# A Nanobody on the Helices of a YlbF Family Regulator

The starting design was a nanobody set against a helical surface of a YlbF family regulator from Eubacterium cellulosolvens. Its CDR3 loop made most of the contacts, with CDR2 alongside and CDR1 at the margin.

Target sequence, possibly a single domain: MDEVTVKLQELINAMKKSEDYVRYRELEAKLNNDPEMRQRIDQYRQRVFDMQQADRDLFEETDYVLHEFNTLLTEQTASDFLDAEGAVCRMIQRVVDAINREVDVKIPRV

Starting nanobody: EVQLVESGGGLVQAGGFLRLSCELRGSTSSTYYVAWFRQAPGKEREFVAGMLTNTLYGEFVKGRFTISRDNAKSTVYLQMSSLKPEDTAIYFCARAGLGLSLRDPDSYAYWGRGTQVTVSS

Backbone model:
Amino acid sequence: MDEVTVKLQELINAMKKSEDYVRYRELEAKLNNDPEMRQRIDQYRQRVFDMQQADRDLFEETDYVLHEFNTLLTEQTASDFLDAEGAVCRMIQRVVDAINREVDVKIPRV
Amino acid sequence: EVQLVESGGGLVQAGGFLRLSCELRGSTSSTYYVAWFRQAPGKEREFVAGMLTNTLYGEFVKGRFTISRDNAKSTVYLQMSSLKPEDTAIYFCARAGLGLSLRDPDSYAYWGRGTQVTVSS
């Protein structure tokens, strides 16, 4: 096993031991007992993803979506889970960004 | 474009109270999600309270703060009581944009400039 693979596994283990990841997994396990709420969370996540892919100003549509999902988004367990998921995604993005910034490949210009 | 203007910050003794105001300009809708965040020196912005129809509070609030709104004045309030030195921070109001978590500052599209709250012991 080469050195890069060894260090990658050490990084992955550290990420899995982080406070953010542990909390995310605890909240995910809590949602296993509430499949209806989990489905509503997934519906919201999909709606946000679809709107982020749209090539237009979405302020009025954003207000409608937040109103539609108001009860879910103000429920403590759902809010905690979405916050924890965001924290894990930010941690992953910081790692990816650091790698891309520091181990870059020069792209030929044509 | 939407603008948010905070007011009501200041210096207060521990155990005291303050009422923060956030006036929203440039929108006539009454169906927008607005939240208060705070930022102490050297720390990240922390969710305090937010509302649309229902309310959501940060865990540290523990019933000490109440968020409310007056749609006729396009104003959102944060009533703060039982203030502690730990509550010393710049308090920002923000209007939600597109994002997953309403406690995440990155889910907010518009921000006020903030109002300082200082709680002395």
């Amino acid at each position: 096993m080469d050195e890069v693979t060894v260090k990658l596994q050490e990084l992955i283990n550290a990420m899995k031991k982080s406070e953010d990841y542990v909390r995310y997994r605890e909240l995910e396990a809590k949602l296993n007992n509430d499949p209806e709420m989990r489905q509503r969370i997934d519906q919201y996540r999909q709606r946000v993803f679809d709107m982020q892919q749209a090539d237009r100003d979405l302020f009025e549509e954003t207000d409608y979506v937040l109103h539609e999902f108001n009860t879910l988004l103000t429920e403590q367990t759902a809010s905690d889970f979405l916050d924890a998921e965001g924290a894990v995604c930010r941690m992953i993005q910081r790692v990816v960004d650091a790698i891309n910034r520091e181990v870059d490949v020069k792209i030929p210009r044509v | 474009e939407v603008q948010l203007v905070e007011s009501g910050g200041g210096l207060v003794q521990a155990g005291g109270f303050l009422r923060l105001s956030c006036e929203l300009r440039g929108s006539t809708s009454s169906t927008y999600y607005v939240a208060w965040f705070r930022q102490a020196p050297g720390k990240e912005r922390e969710f305090v309270a937010g509302m649309l129809t229902n309310t959501l509070y940060g865990e540290f609030v523990k019933g000490r703060f109440t968020i409310s709104r007056d749609n006729a004045k396009s104003t959102v309030y944060l009533q703060m009581s039982s203030l502690k030195p730990e509550d010393t921070a710049i308090y920002f109001c923000a209007r939600a944009g597109l994002g997953l978590s309403l406690r995440d500052p990155d889910s907010y599209a518009y921000w006020g400039r903030g109002t300082q709250v200082t709680v002395s012991s």

Residues are numbered sequentially along each chain, without an antibody numbering scheme. All structures and binding effects described here came from computational prediction rather than experiment.

In CDR3, L98 and L100 covered the target's R45, V48, M51 and Q52, while L102 lay against its L73. The binder's R95, R103 and D104 formed salt bridges with the target's D63, D80 and R90, respectively. CDR2 rested along the target stretch from H67 to S79. Each step introduced mutations into the incumbent, the best design up to that point, and was judged against it.

## Polar contacts of CDR2 and CDR3

The first step, N54→G + S101→E + Y110→R, was predicted to destabilize the complex. In CDR2, N54 had packed against the target's N70 and T74 and hydrogen-bonded to T74, whereas glycine offered only a backbone bond to N70. In CDR3, E101 replaced a hydrogen bond to the target's D83 with a close approach of negative charges, while R110 stayed on the target's F59. Lost packing and repulsion were both plausible costs.

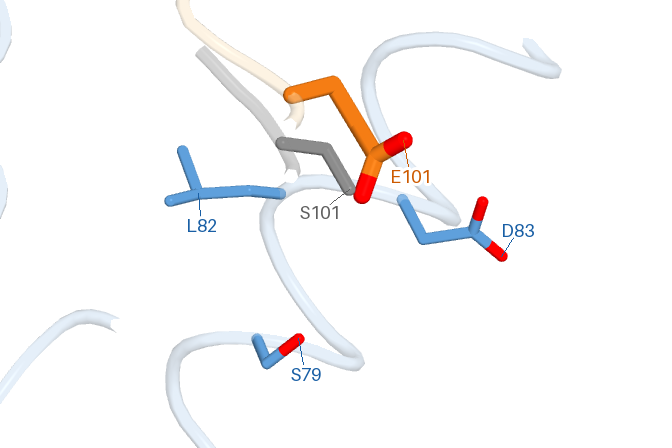
Binder mutation S101→E near target S79, L82 and D83, with the old side chain gray, the new one orange and target residues blue. Dashes in these pictures mark polar contacts in a single prediction; the description keeps to bonds found in a majority of the models.

For S29→D + S101→T, the predicted effect was negative. Threonine preserved the serine's packing on the target's L82 and its bond to D83. In CDR1, S29 had only grazed the target's D63, and aspartate found no lasting partner. An added negative charge may have suited this acidic area poorly, but the contacts gave no clear explanation.

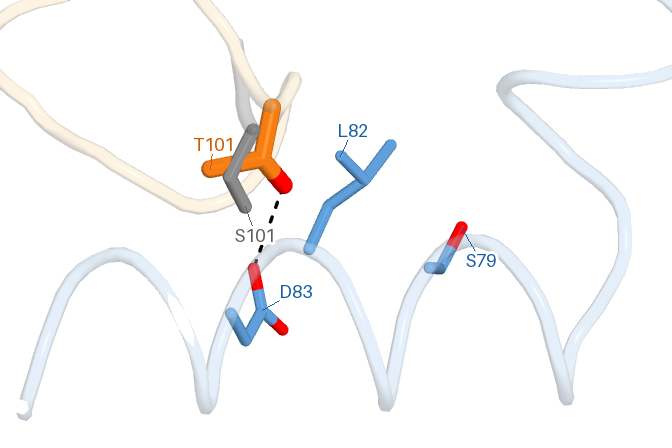
Binder mutation S101→T with target S79, L82 and D83.

Predicted affinity was lower with N54→R alone. Arginine still hydrogen-bonded to the target's T74, but its packing shifted from N70 to T71. This suggested that the compact asparagine's fit against N70 mattered beyond the bond to T74.

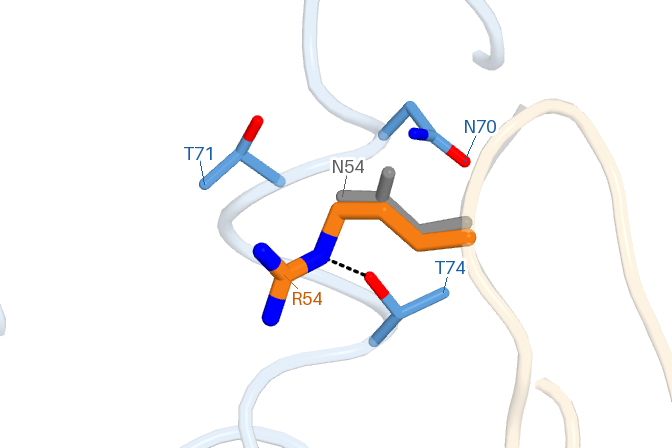
Binder mutation N54→R beside target N70, T71 and T74.

## CDR1 and the flanks of CDR3

Y32→P was predicted to be beneficial. Tyrosine and proline alike barely reached the target's D63, but the nearby binder residue S30 now packed against D63 and hydrogen-bonded to it. Proline restricts the backbone, so it may have held CDR1 in a shape that presented S30 better. Although the binder's R103 also came near the target's positive R23, this design became the incumbent.

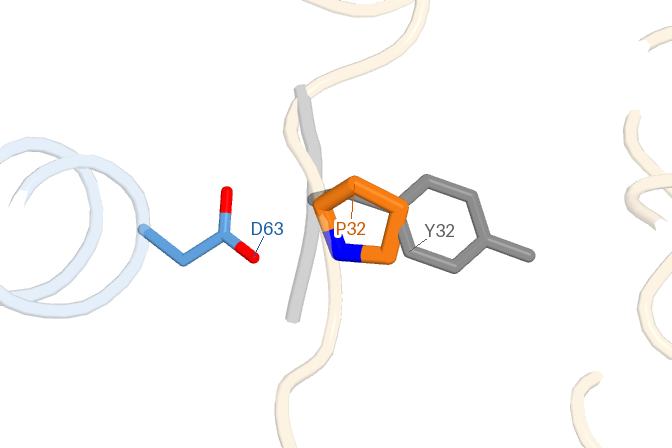
Binder mutation Y32→P near target D63.

The combination Y33→F + S101→Y + Y110→H was predicted to stabilize the complex. In this incumbent, S101 had packed on the target's L82 and D83; tyrosine extended over L82, E85 and G86 and hydrogen-bonded to E85. Glycine leaves room on a helix surface, which probably suited the flat ring. Position 33 remained peripheral, and H110 kept the contact with the target's F59, now joined by the binder's A109. All three mutations were carried forward, with their individual contributions unresolved.

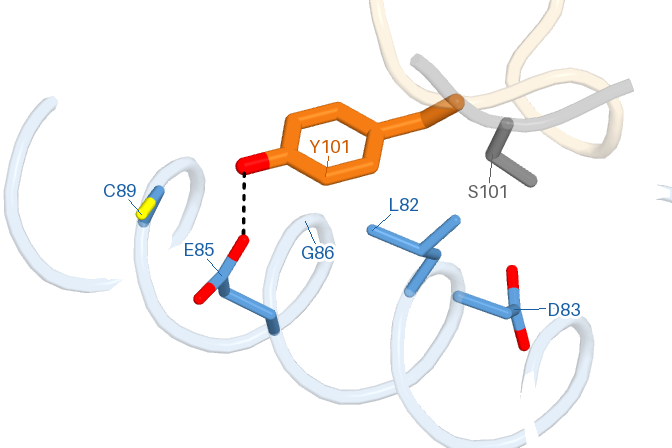
Binder mutation S101→Y with target L82, D83, E85, G86 and C89.

## The CDR3 leucine and the charged patches

L100→W was predicted to be deleterious. Leucine had nestled against the target's Y44, R45 and V48, but tryptophan retained only V48. The larger, rigid ring apparently could not settle where the branched side chain had fitted.

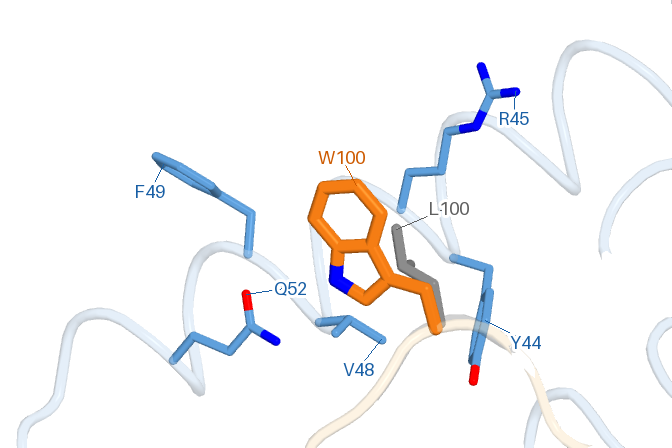
Binder mutation L100→W among target Y44, R45, V48, F49 and Q52.

With F33→L + R103→Y, predicted affinity was much lower. L33 packed on the target's L66, which phenylalanine had only brushed. Y103 still lay against the target's S79 and D83, but lacked arginine's hydrogen bond to S79 and salt bridge to D80. Losing a positive charge at this acidic patch was the likelier cause, despite relief from the like charge of the target's R23.

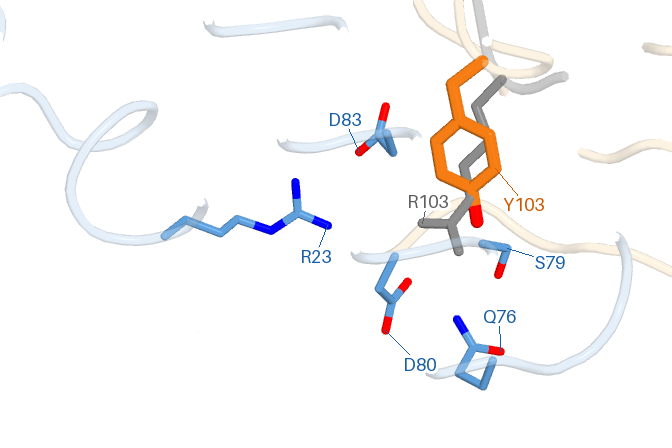
Binder mutation R103→Y with target R23, Q76, S79, D80 and D83.

S30→Y + R95→N had a negative predicted effect. Both S30 and R95 had engaged the target's D63, through a hydrogen bond and a salt bridge, respectively. Y30 merely packed on the target's E60 and D63, and N95 made no steady contact. The carboxylate thus lost these polar partners, which new packing on the target's L66 seemingly could not offset.

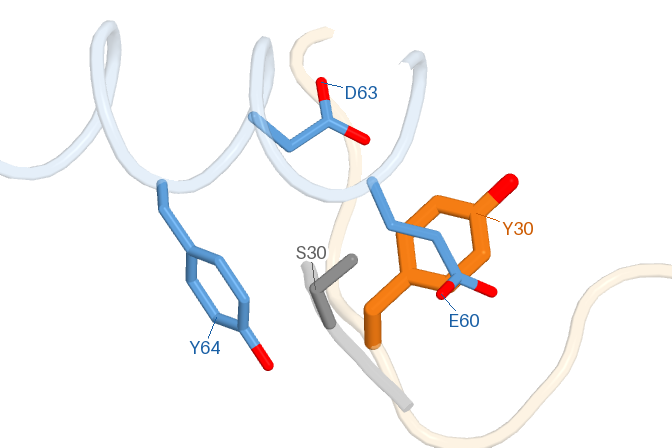
Binder mutation S30→Y beside target E60, D63 and Y64.

The next step, P32→Y + Y101→N + H110→Y, was predicted to destabilize the complex. With tyrosine back at position 32, the binder's S30 lost its hold on the target's D63, consistent with a shaping role for proline. N101 bonded to the target's D83 but no longer reached E85 or G86, and Y110 only skimmed the target's F59. Any of these losses could have contributed.

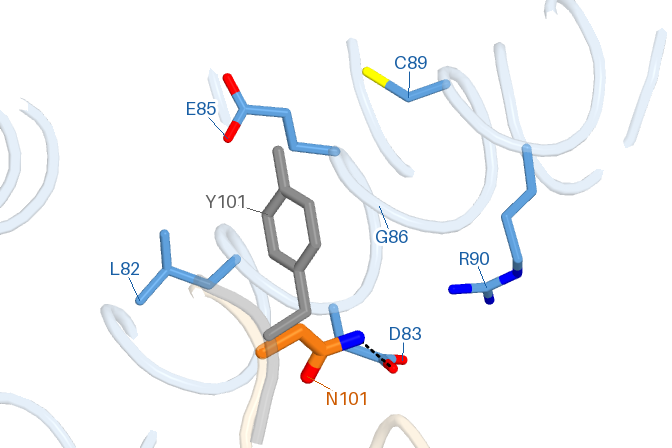
Binder mutation Y101→N with target L82, D83, E85, G86, C89 and R90.

## Around the target's T74 and L82

N54→L + L56→H + E59→L, all in CDR2, was predicted to be strongly deleterious. L54 abandoned the target's N70 and T74, while H56 gave up leucine's packing on T74 and only brushed N70. Replacing the binder's E59 removed a salt bridge to the target's R23, along with an unfavorable proximity to D80. The combined loss of CDR2 contacts probably explained the size of the drop.

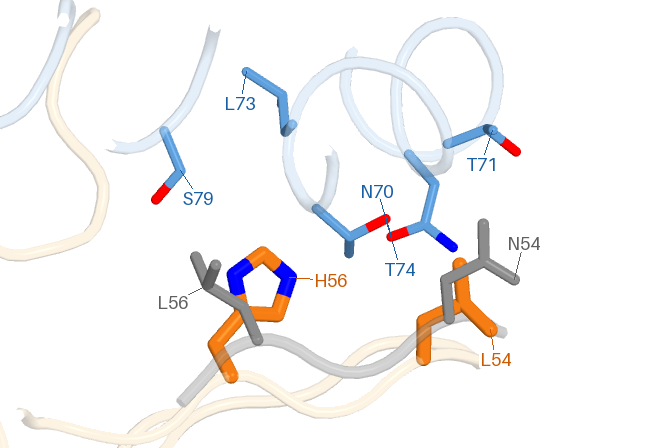
Binder mutations N54→L + L56→H near target N70, T71, L73, T74 and S79.

Predicted affinity was also far lower for S29→Y + L56→F. Y29 packed against the target's E60, to which serine had hydrogen-bonded in the incumbent. F56 lay on the target's S79 instead of T74. As with histidine, a ring at position 56 failed to reproduce leucine's contact, although the lost CDR1 bond may have mattered too.

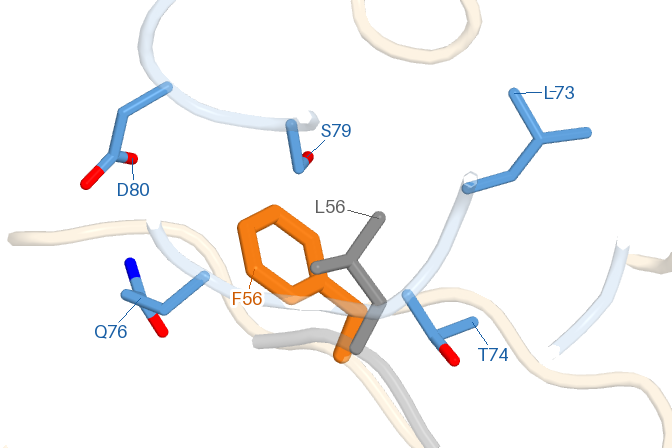
Binder mutation L56→F with target L73, T74, Q76, S79 and D80.

R95→K + Y101→R was predicted to destabilize the complex markedly. Lysine maintained the salt bridge to the target's D63. R101 stayed on the target's L82 but surrendered the contacts with E85 and G86, and brought its charge close to the target's R90. Lost coverage and repulsion made position 101 the more likely culprit, though the lysine was not tested separately.

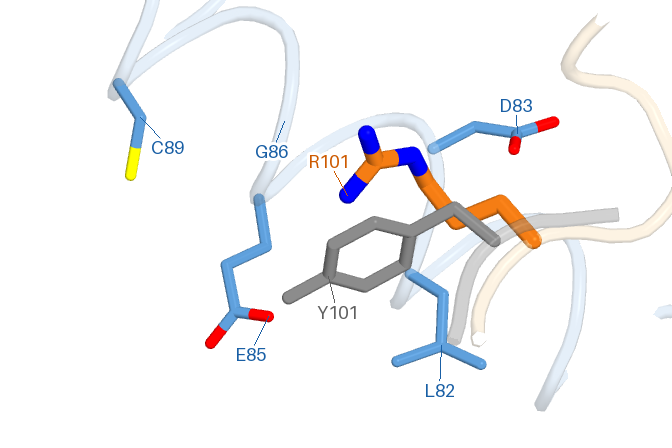
Binder mutation Y101→R with target L82, D83, E85, G86 and C89.

## The H67–N70 face and its neighboring sites

For L52→N + T55→A, the predicted effect was positive. The binder's L52 had simply packed on the target's H67 and N70. Asparagine kept the H67 contact and hydrogen-bonded to N70 and the backbone of L66. Nearby, the binder's T53 gained a bond to H67, and N54 exchanged its bond to T74 for bonds to N70. Position 55 remained marginal, so the new polar network seemed the probable source of the gain. Both mutations entered the incumbent.

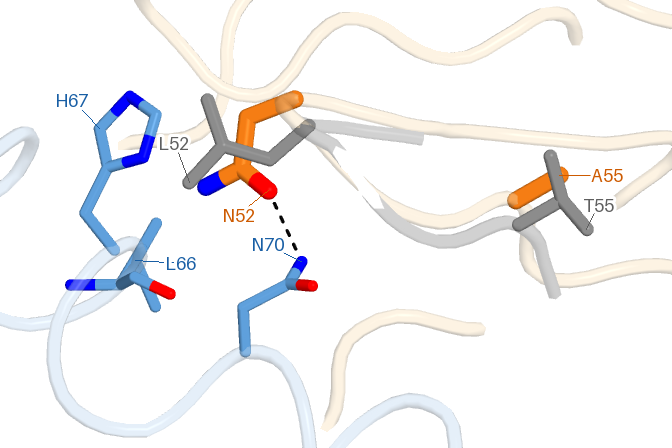
Binder mutations L52→N + T55→A near target L66, H67 and N70.

N52→Y was predicted to be deleterious. Tyrosine packed on the target's H67 and N70 and bonded to H67, but asparagine's bonds vanished, as did those from the binder's T53 and N54 to these residues. The bulky ring apparently disrupted its neighbors as well as its own site.

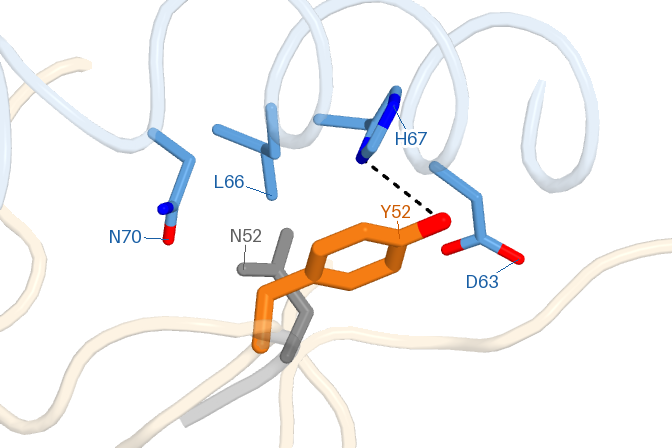
Binder mutation N52→Y with target D63, L66, H67 and N70.

L56→M + R103→P + D104→S had a strongly negative predicted effect. Methionine preserved the packing on the target's T74. P103, however, lost arginine's salt bridges to the target's D80 and D83, and S104 lost aspartate's bridge to R90. Removing these charge pairs probably dominated, and proline may also have distorted CDR3.

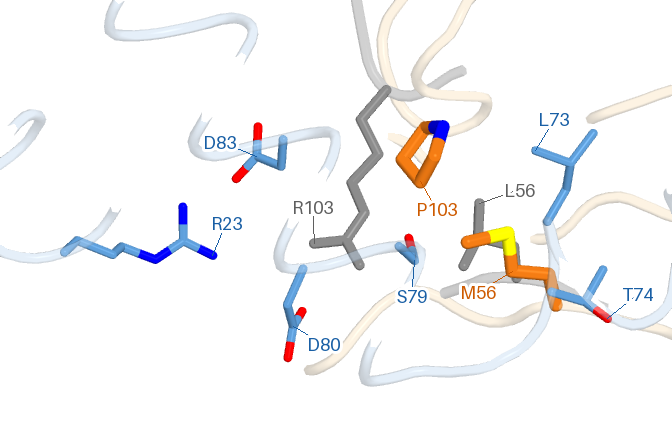
Binder mutations R103→P + L56→M with target R23, L73, T74, S79, D80 and D83.

With N52→V + R95→V + G99→N, predicted affinity was lower. V52 packed on the target's H67 and N70 without asparagine's hydrogen bonds. V95 lost both the salt bridge to the target's D63 and the packing on its F59. N99 retained glycine's backbone bond to the target's Y44, which pointed toward the valines as the likelier liabilities.

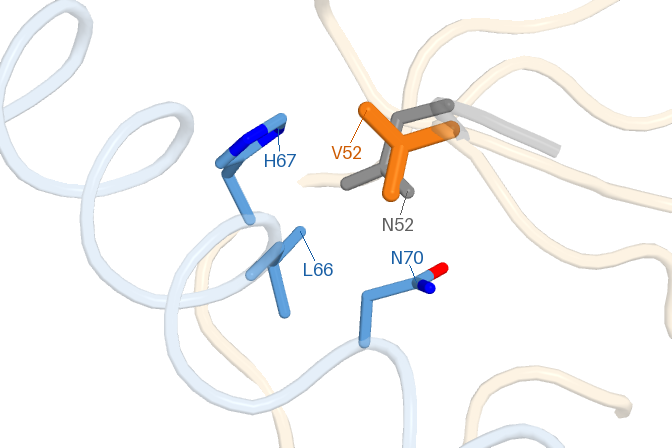
Binder mutation N52→V beside target L66, H67 and N70.

## The interface as a whole

The best design carried Y32→P + Y33→F + L52→N + T55→A + S101→Y + Y110→H. Its predicted affinity was much higher than that of the starting nanobody, and its interface was modelled with confidence.

Final nanobody: EVQLVESGGGLVQAGGFLRLSCELRGSTSSTPFVAWFRQAPGKEREFVAGMNTNALYGEFVKGRFTISRDNAKSTVYLQMSSLKPEDTAIYFCARAGLGLYLRDPDSYAHWGRGTQVTVSS

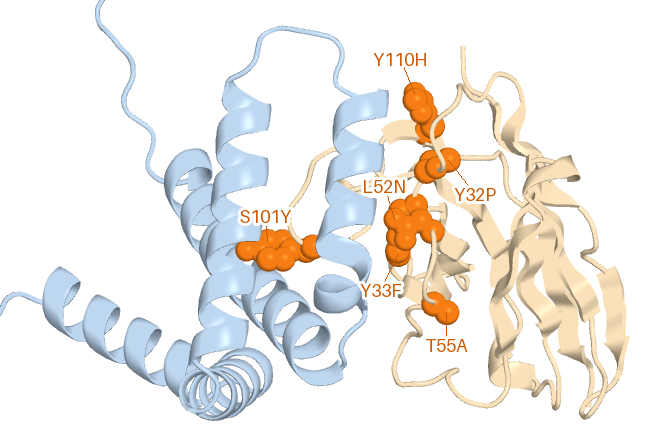
The final complex, with the target pale blue, the binder pale orange and side chains that differ from the start shown as orange spheres.

The predictions favored a CDR3 with leucine at position 100 against the target's Y44, R45 and V48, and tyrosine at 101 across L82, E85 and G86. The binder's L98 and L102 supplied further packing but were never varied. Complementary charges accompanied these contacts: R95 facing the target's D63, R103 facing D80 and D83, and D104 facing R90.

In CDR2, the predictions favored compact asparagines at 52 and 54 for the polar H67–N70 face, with L56 on the target's T74. In CDR1, they favored proline at 32 and small serines at 29 and 30 near the target's acidic E60 and D63.

The changes to avoid, according to the predictions, were bulky replacements at binder positions 52, 54 and 100. On the less certain evidence of combined mutations, rings at 56, either charge at 101 and removal of the CDR3 salt bridges were also disfavored.